Side-chain swaps in an antibody Fv against a Sinomonas I42 family protease inhibitor

The site on this Sinomonas protein, a member of protease inhibitor family I42, posed a mixed chemical problem. Its strands placed leucines among charged residues, while its loops presented glycine backbone, prolines and a tryptophan. A binder had to cover the nonpolar surface without leaving the neighbouring polar groups buried and unpaired. All structures and binding effects described here came from computation, not from measurement.

The target sequence was: MERTPETHEVRAVDAGAELEVALSSPGGSGYRWELAELGRGTELVTERPVEPSSSATPGSGRLQRFVLRAGAESGVVTFQLRRPWEPHPVRTHAVDIRVHP

The starting antibody Fv was: VH: EVQLQESGPSLVKPSQTLSLTCSVTGDSDDDDYWSWIRKFPGNKLEYMGYINDEGKSEYHPSLKSRISITRDTSKNQHYLQLSSVTTEDTATYYCANLDYGYWGEGTLVTVSA VL: DIVLTQSPATLSVTPGDSVSLSCRASQSVGLNLHWYQQKSHESPRLLIKYARALMSGIPSRFSGSGSGTDFTLSINSVETEDFGMYFCQQSYYGPFTFGGGTKLEIK

The predicted pose of the binder on its target:
């Protein structure tokens, strides 16, 4: 039985607010975070340019930053950590966006 | 900022090996996928393959028997070799990092007797 | 291989018109569908990533929609600088593939 490790976070925001999701990918491995699913009403505004890690440690990874915009309703956004040519993700991350009434 | 530049011969004879170099300058990190893409006459694009910072390569199945993508980390370069070329390999060749949308300027390679 | 079918092959318009370009995938690619513009004698330029996310520096008249198998690139009020080729590209399954392109040309 395959299991993909999952993490999640909750963000409480006003309708229409922008939020940044920062995800670290392993260094030297070729893995990248990709957007997998958008919740109803949520937009991906942009992915900010990836910045090199400030760590001096070899293989320390890169920080990917996704800017989302909440809609009128709460929803879940899902990200996957994958390499090209590999269909199954090795990790997933869920952002539970809770929109203030 | 990252810049990519292709270099190599613009004319190759049938049955020879096409060899191209991609030189990467700027702030490129070890996690990048370094890709080769070609555009045929008629505007058809084909993803040829990549090499990553672990040295892992993946190739388009139609090219697998005659393609090699390699790298030299000390020179920040990666290389395309395509053996046994025919006139059907005439195309503009690009190196790219598709994750960030960085493309080289492209180099036209003509395969002709 | 995932086949991406773009339509129409050529779209002739007057500056100021609004247009939609279609890309259909032979099987689901989720949101892993990206749009490029390529003008004559230039390298491809990434416009939209993940079907819907506008890249930095791309004019807001460009937008993307869709998921799974059916995708649309929309341009509101086409400007003269927008004429050229448009390609979709999927990154969900290897090998990555491109659509055949739509040529946007002046009427």
């Amino acid at each position: 039985m395959e299991r993909t490790p999952e993490t999640h976070e909750v963000r409480a925001v006003d309708a229409g607010a922008e939020l940044e999701v920062a995800l670290s990918s392993p260094g030297g491995s070729g893995y990248r975070w990709e957007l997998a699913e958008l919740g109803r009403g949520t937009e991906l505004v942009t992915e900010r340019p990836v910045e090199p890690s400030s760590s001096a440690t070899p293989g320390s990874g890169r920080l990917q930053r996704f800017v989302l915009r909440a809609g009128a309703e709460s929803g879940v956004v899902t990200f996957q950590l994958r390499r090209p040519w590999e269909p199954h993700p090795v990790r997933t991350h869920a952002v539970d966006i809770r929109v203030h009434p | 900022e990252v810049q990519l530049q292709e270099s190599g011969p613009s004319l190759v004879k049938p049955s020879q090996t096409l060899s191209l170099t991609c030189s990467v300058t700027g702030d490129s990190d070890d996690d990048d996928y370094w890709s080769w893409i070609r555009k045929f006459p008629g505007n058809k694009l084909e993803y040829m393959g990549y090499i990553n910072d672990e040295g892992k390569s993946e190739y388009h199945p139609s090219l697998k028997s005659r393609i090699s993508i390699t790298r030299d980390t000390s020179k920040n370069q990666h290389y395309l070799q395509l053996s046994s070329v025919t006139t059907e390999d005439t195309a503009t060749y690009y190196c790219a990092n598709l994750d960030y949308g960085y493309w080289g300027e492209g180099t036209l390679v003509t395969v002709s007797a | 291989d995932i086949v991406l079918t773009q339509s129409p092959a050529t779209l002739s318009v007057t500056p100021g018109d609004s247009v939609s370009l279609s890309c259909r995938a032979s099987q689901s690619v989720g949101l892993n569908l990206h749009w490029y513009q390529q003008k004559s004698h230039e390298s491809p330029r990434l416009l939209i990533k993940y079907a819907r996310a506008l890249m930095s520096g791309i004019p807001s008249r460009f937008s993307g929609s869709g998921s799974g198998t059916d995708f649309t690139l929309s341009i509101n009020s086409v400007e003269t600088e927008d004429f050229g080729m448009y390609f979709c590209q999927q990154s969900y399954y290897g090998p990555f593939t491109f659509g055949g392109g739509t040529k946007l040309e002046i009427k």

HC and LC mark the binder's heavy and light chains, and residues without a chain label belong to the target. Numbering is sequential along each chain.

The first step was HC E58H+Y100M with LC G94L. HC E58 in CDR-H2 lay against W85, which LC G94 in CDR-L3 grazed, and HC Y100 in CDR-H3 touched V50 and hydrogen-bonded to R62. The swaps were predicted to weaken binding and were dropped. HC H58 stayed on W85, HC M100 met P49, and LC L94 contacted P84 and W85, bonding to the P84 backbone. However, the binder shifted, pulling HC Y47 off W85 and loosening HC Y50 from P84, which may have outweighed those gains.

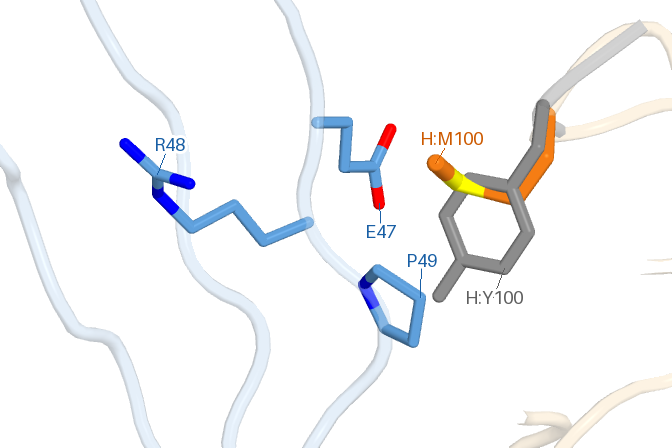
HC Y100M near target E47, R48 and P49, with the old binder overlaid on the new pose, the old side chain gray, the new one orange and target residues blue. Only one of the repeated predictions is pictured each time, with dashes for its possible hydrogen bonds; the text follows the consensus of the predictions, so the two can differ.

The second step combined HC D29L with LC L31W+G94F. HC D29 in CDR-H1 brushed P52, LC L31 in CDR-L1 rested on L35, E37 and L38, and LC G94 sat at the edge of W85. The change seemed to hurt predicted binding severely, so the starting design stood. No reliable binding pose emerged. The added rings may have crowded the interface, but there were no contacts from which to judge.

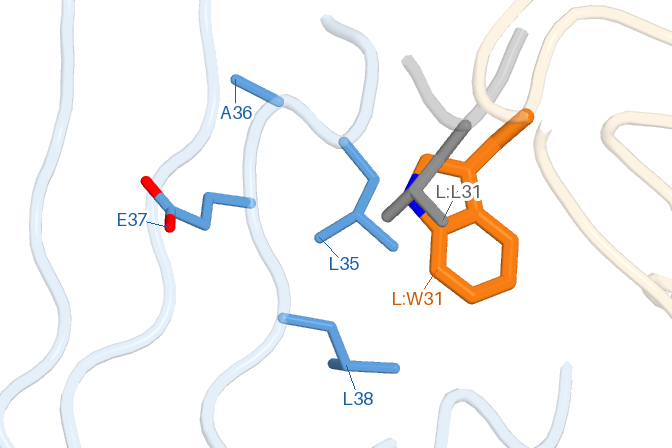
LC L31W with target L35, A36, E37 and L38.

The third step was HC Y33F+N52L with LC L31M. HC Y33 in CDR-H1 contacted G30, R32 and P84 and hydrogen-bonded to the G30 backbone. HC N52 in CDR-H2 skimmed S29 and G30, and LC L31 covered L35, E37 and L38. So altered, the Fv was expected to bind more readily, and it became the running best. HC F33 retained R32 and P84, HC L52 took over the contact with G30, and LC M31 kept both leucines. Nonpolar cover of G30 may have repaid the lost hydrogen bond, although no swap was tested alone.

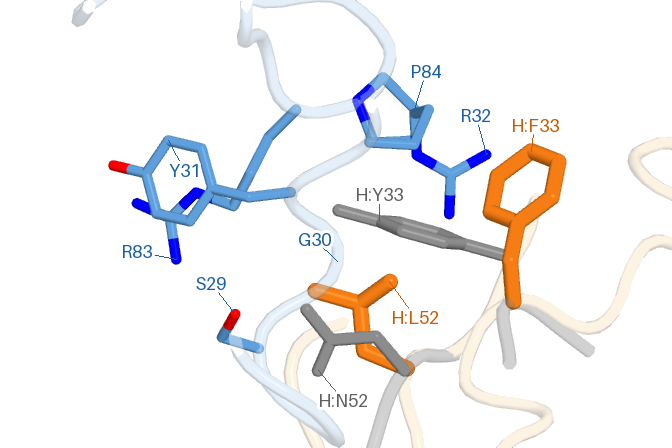
HC Y33F+N52L beside target S29, G30, R32 and P84.

Next came LC N32L, at a CDR-L1 position that scarcely reached E34 and L35. With it in place, the modelled binder plausibly bound better, and the swap was carried forward. The leucine settled against E34, probably using the nonpolar stem of the glutamate, a surface that suits a hydrocarbon better than an amide.

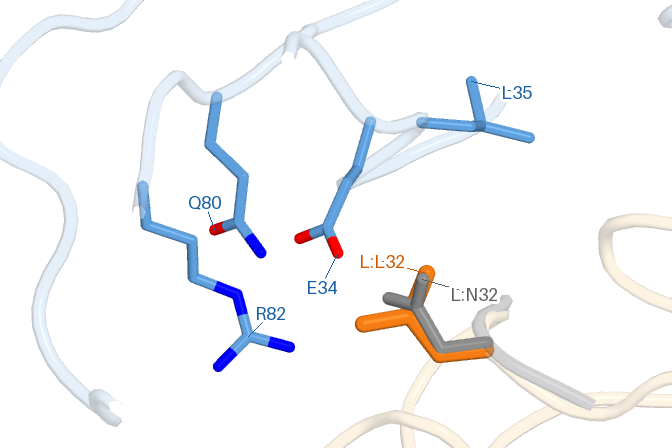
LC N32L among target E34, L35, Q80 and R82.

The fifth step made LC Y50W+L54T in CDR-L2, where the tyrosine lay across E34, L35 and L44 and the leucine grazed V45. In terms of predicted binding, this was neither a gain nor a loss, and the running best was retained. LC W50 additionally reached F66, while LC T54 remained marginal. The wider aromatic contact brought no evident benefit in this pairing.

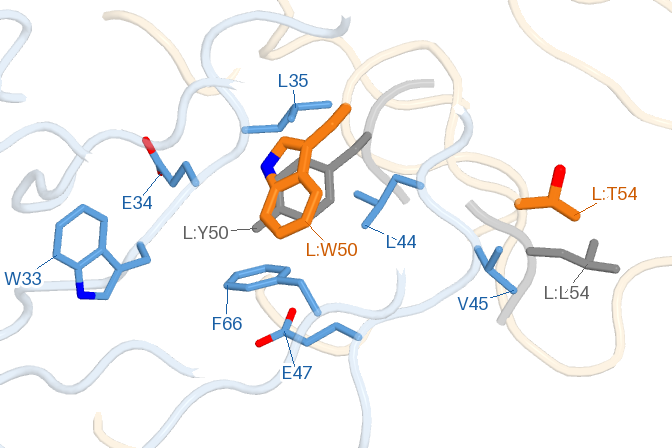
LC Y50W+L54T with target E34, L35, L44, V45 and F66.

The sixth step, LC A53F, replaced a CDR-L2 alanine that touched L44. The computation indicated that it likely disfavored complex formation, and it was not kept. The ring spread over L44, V45 and T46, and LC M31 gained E37. These added contacts did not explain the loss, though a rigid ring may have fitted the strand awkwardly.

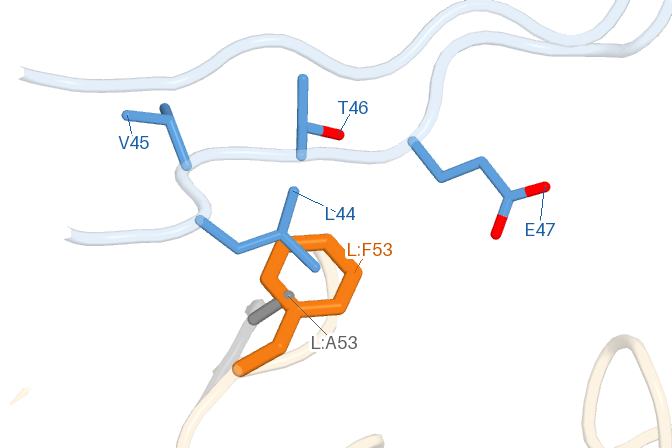
LC A53F along target L44, V45, T46 and E47.

The seventh step was HC D27L+Y50F. HC D27 in CDR-H1 had no lasting target contact, whereas HC Y50 in CDR-H2 lay on P84 and W85 and hydrogen-bonded to the P84 backbone. The pair was predicted to leave binding about unchanged and was set aside. HC L27 stayed clear of the target, HC F50 kept the packing without the hydrogen bond, and HC Y100 regained its earlier bond to R62. The ring at HC 50 apparently mattered more than its hydroxyl.

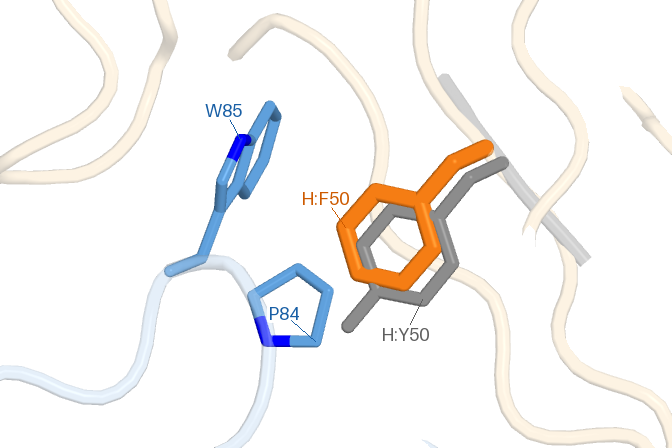
HC Y50F against target P84 and W85.

The eighth step changed CDR-L3 with LC Y93M+G94I+P95Y. The tyrosine had rested on P87 and the proline on W85, which the glycine only brushed. The change appeared to do great harm to computed binding and was discarded. LC I94 met W85, but LC M93 made only glancing contact and LC Y95 had no stable partner. Although HC F33 and HC L52 picked up W85, HC Y47 lost it and HC Y50 lost P84. Replacing glycine and proline together probably reshaped the pocket around this target loop.

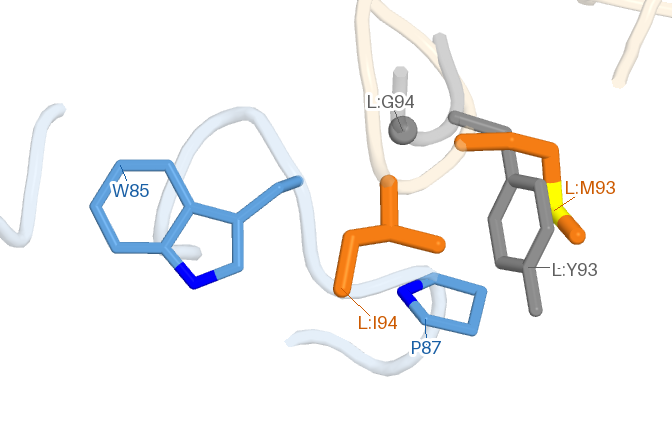
LC Y93M+G94I near target W85 and P87.

The ninth step paired HC Y100D with LC Y92I in CDR-L3. HC Y100 touched V50, and LC Y92 hydrogen-bonded through its backbone to R82. The resulting Fv was expected to bind much as before, so the running best stood. HC D100 disengaged, while HC D30 gained contact with V50 and a backbone bond to R62, perhaps in compensation. LC I92 preserved the R82 bond, which needed no particular side chain.

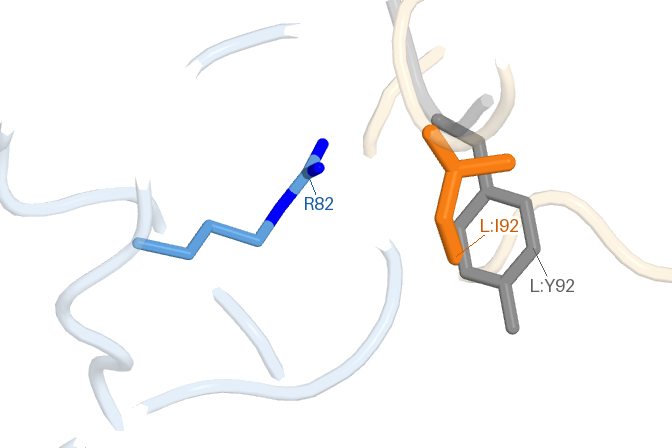
LC Y92I beside target R82.

The tenth step joined HC Y50R to LC L54V, replacing the ring on P84 and W85 and the leucine at the fringe of V45. With both in place, the modelled binder plausibly bound worse, and neither was kept. HC R50 hardly reached P84 or W85, and LC V54 only skimmed L44. The binder moved, gaining contacts at G30 and E47 but parting HC F33 from P84 and HC Y47 from W85. A flexible, charged arginine was probably a poor substitute for the ring.

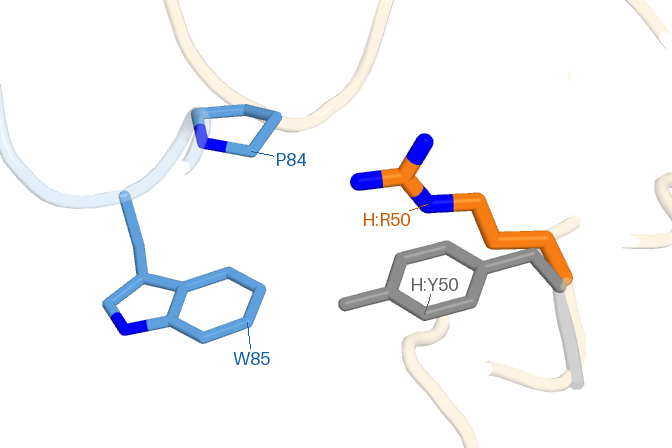
HC Y50R at target P84 and W85, with the old binder overlaid on the new pose.

The eleventh step, HC F33A, concerned the phenylalanine lying against R32 and P84. For predicted binding it was a step backward from the running best, and the phenylalanine stayed. Alanine made no persistent contact, presumably because a methyl group could not span the gap to the arginine and proline.

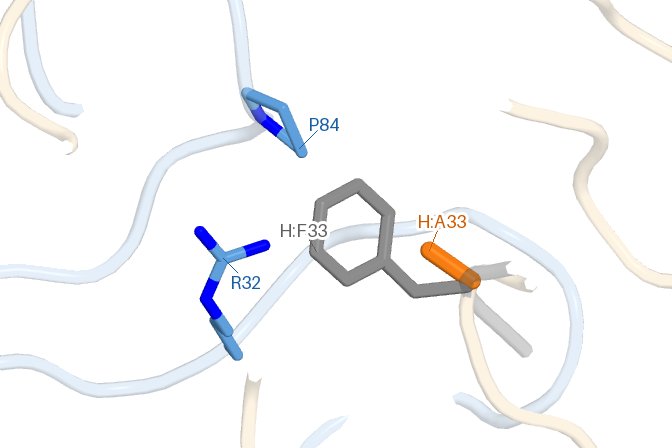
HC F33A with target R32 and P84.

The twelfth step combined HC Y100H, at the V50 contact, with LC R52D, at a CDR-L2 arginine that leaned on L38. In the model, the pair likely worked against complex formation, and it was dropped. HC H100 still touched V50, but LC D52 only grazed L38, E43 and L44. Lost packing and a carboxylate near E43 offered a possible explanation, although the swaps were not separated.

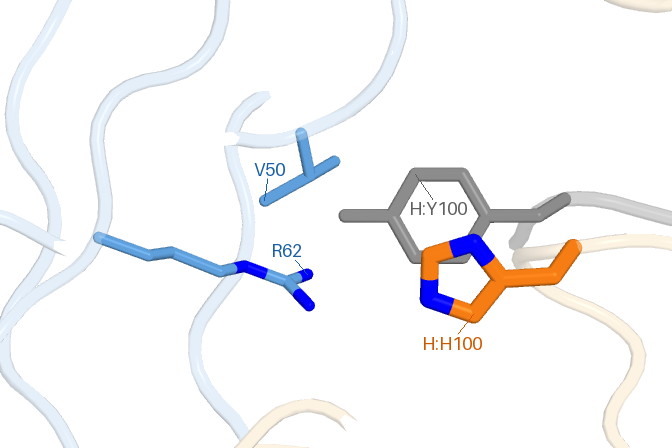
HC Y100H near target V50 and R62.

The thirteenth step was HC D29V with LC A53L. The aspartate by then lay against V50, and the alanine against L44. The pair was predicted to strengthen binding and became the running best. LC L53 extended over L44, V45 and T46, HC V29 had no steady partner, and HC D30 gained a backbone bond to R62. Leucine reached the same residues as phenylalanine had, so its smaller, more adaptable shape may have fitted better, though the HC swap could also have contributed.

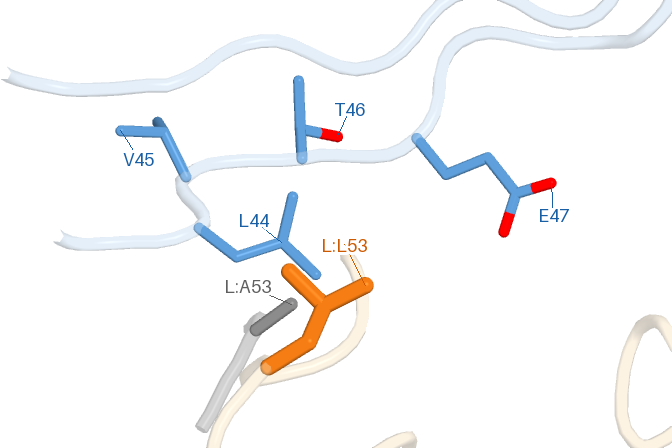
LC A53L along target L44, V45, T46 and E47.

The fourteenth step, HC L52D, replaced the leucine covering G30. The change seemed to hurt modelled binding badly and was discarded. The aspartate formed a salt bridge with R83, and its neighbours gained contacts at G28 and G30. In CDR-H1, however, HC D30 and HC D31 lost their bonds to R62, and HC D32 lost its packing against G28. Another charge beside HC D53 and HC E54 may have disturbed both loops and been costly to strip of water.

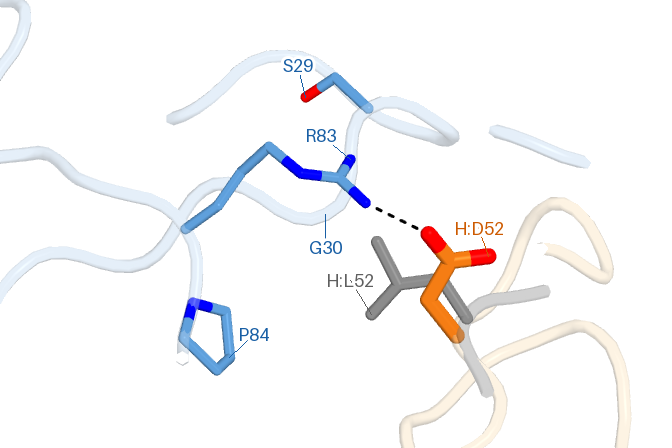
HC L52D among target S29, G30, R83 and P84.

The fifteenth step was HC Y50H with LC L53N+Y93L. HC Y50 engaged P84 and W85, LC L53 spanned L44 to T46, and LC Y93 rested on P87. This Fv was expected to bind less readily and was not adopted. LC L93 kept P87, but HC H50 retained only W85 and LC N53 only L44. Reduced nonpolar cover at either site could have accounted for the decline.

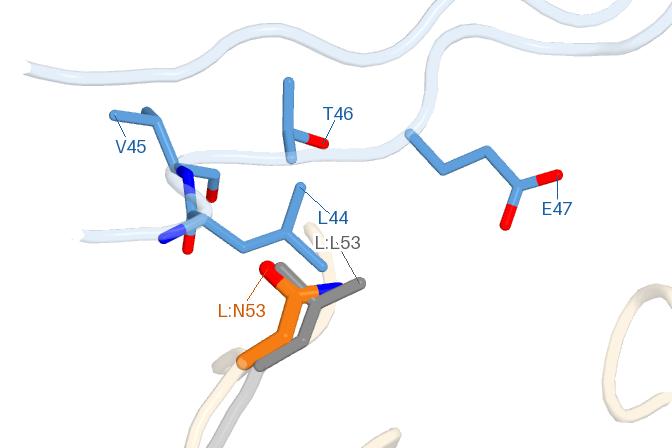
LC L53N along target L44, V45, T46 and E47.

The best design overall came from the thirteenth step and carried HC D29V+Y33F+N52L with LC L31M+N32L+A53L. It had a confidently modelled interface and was predicted to bind far better than the start.

Its sequence was: VH: EVQLQESGPSLVKPSQTLSLTCSVTGDSVDDDFWSWIRKFPGNKLEYMGYILDEGKSEYHPSLKSRISITRDTSKNQHYLQLSSVTTEDTATYYCANLDYGYWGEGTLVTVSA VL: DIVLTQSPATLSVTPGDSVSLSCRASQSVGMLLHWYQQKSHESPRLLIKYARLLMSGIPSRFSGSGSGTDFTLSINSVETEDFGMYFCQQSYYGPFTFGGGTKLEIK

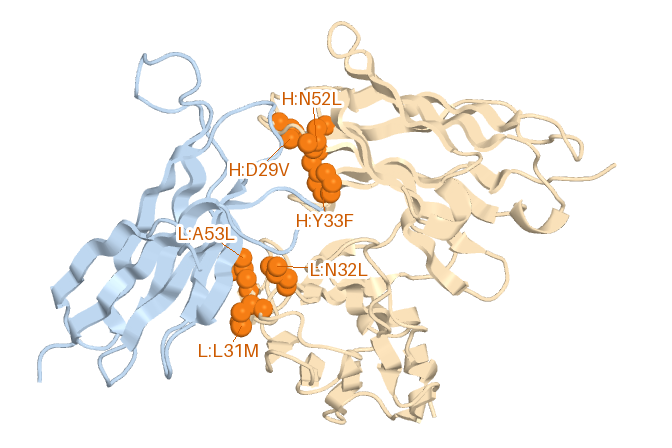
The final complex, with the target pale blue, the binder pale orange and side chains that differ from the start shown as orange spheres.

Overall, the predictions favored aromatic rings around target P84 and W85, particularly at HC 33 and HC 50, where the hydroxyl appeared dispensable. HC Y47, LC P95 and LC F96 completed that enclosure. They also favored leucine at LC 32 against E34 and, with less direct evidence, at HC 52 against G30 and LC 53 along L44 to T46. In the final model, HC D31, HC D32 and HC D99 paired with R32, HC E54 with R83, HC K56 with E86 and LC K49 with E47, although these salt bridges were never tested by a swap.

The predictions argued against alanine at HC 33, aspartate at HC 52 and phenylalanine at LC 53. Every combination that enlarged LC G94, or put arginine or histidine at HC 50, also fared worse. An extra contact or salt bridge was not enough by itself: the favored designs added medium-sized nonpolar side chains while preserving the packing around P84 and W85.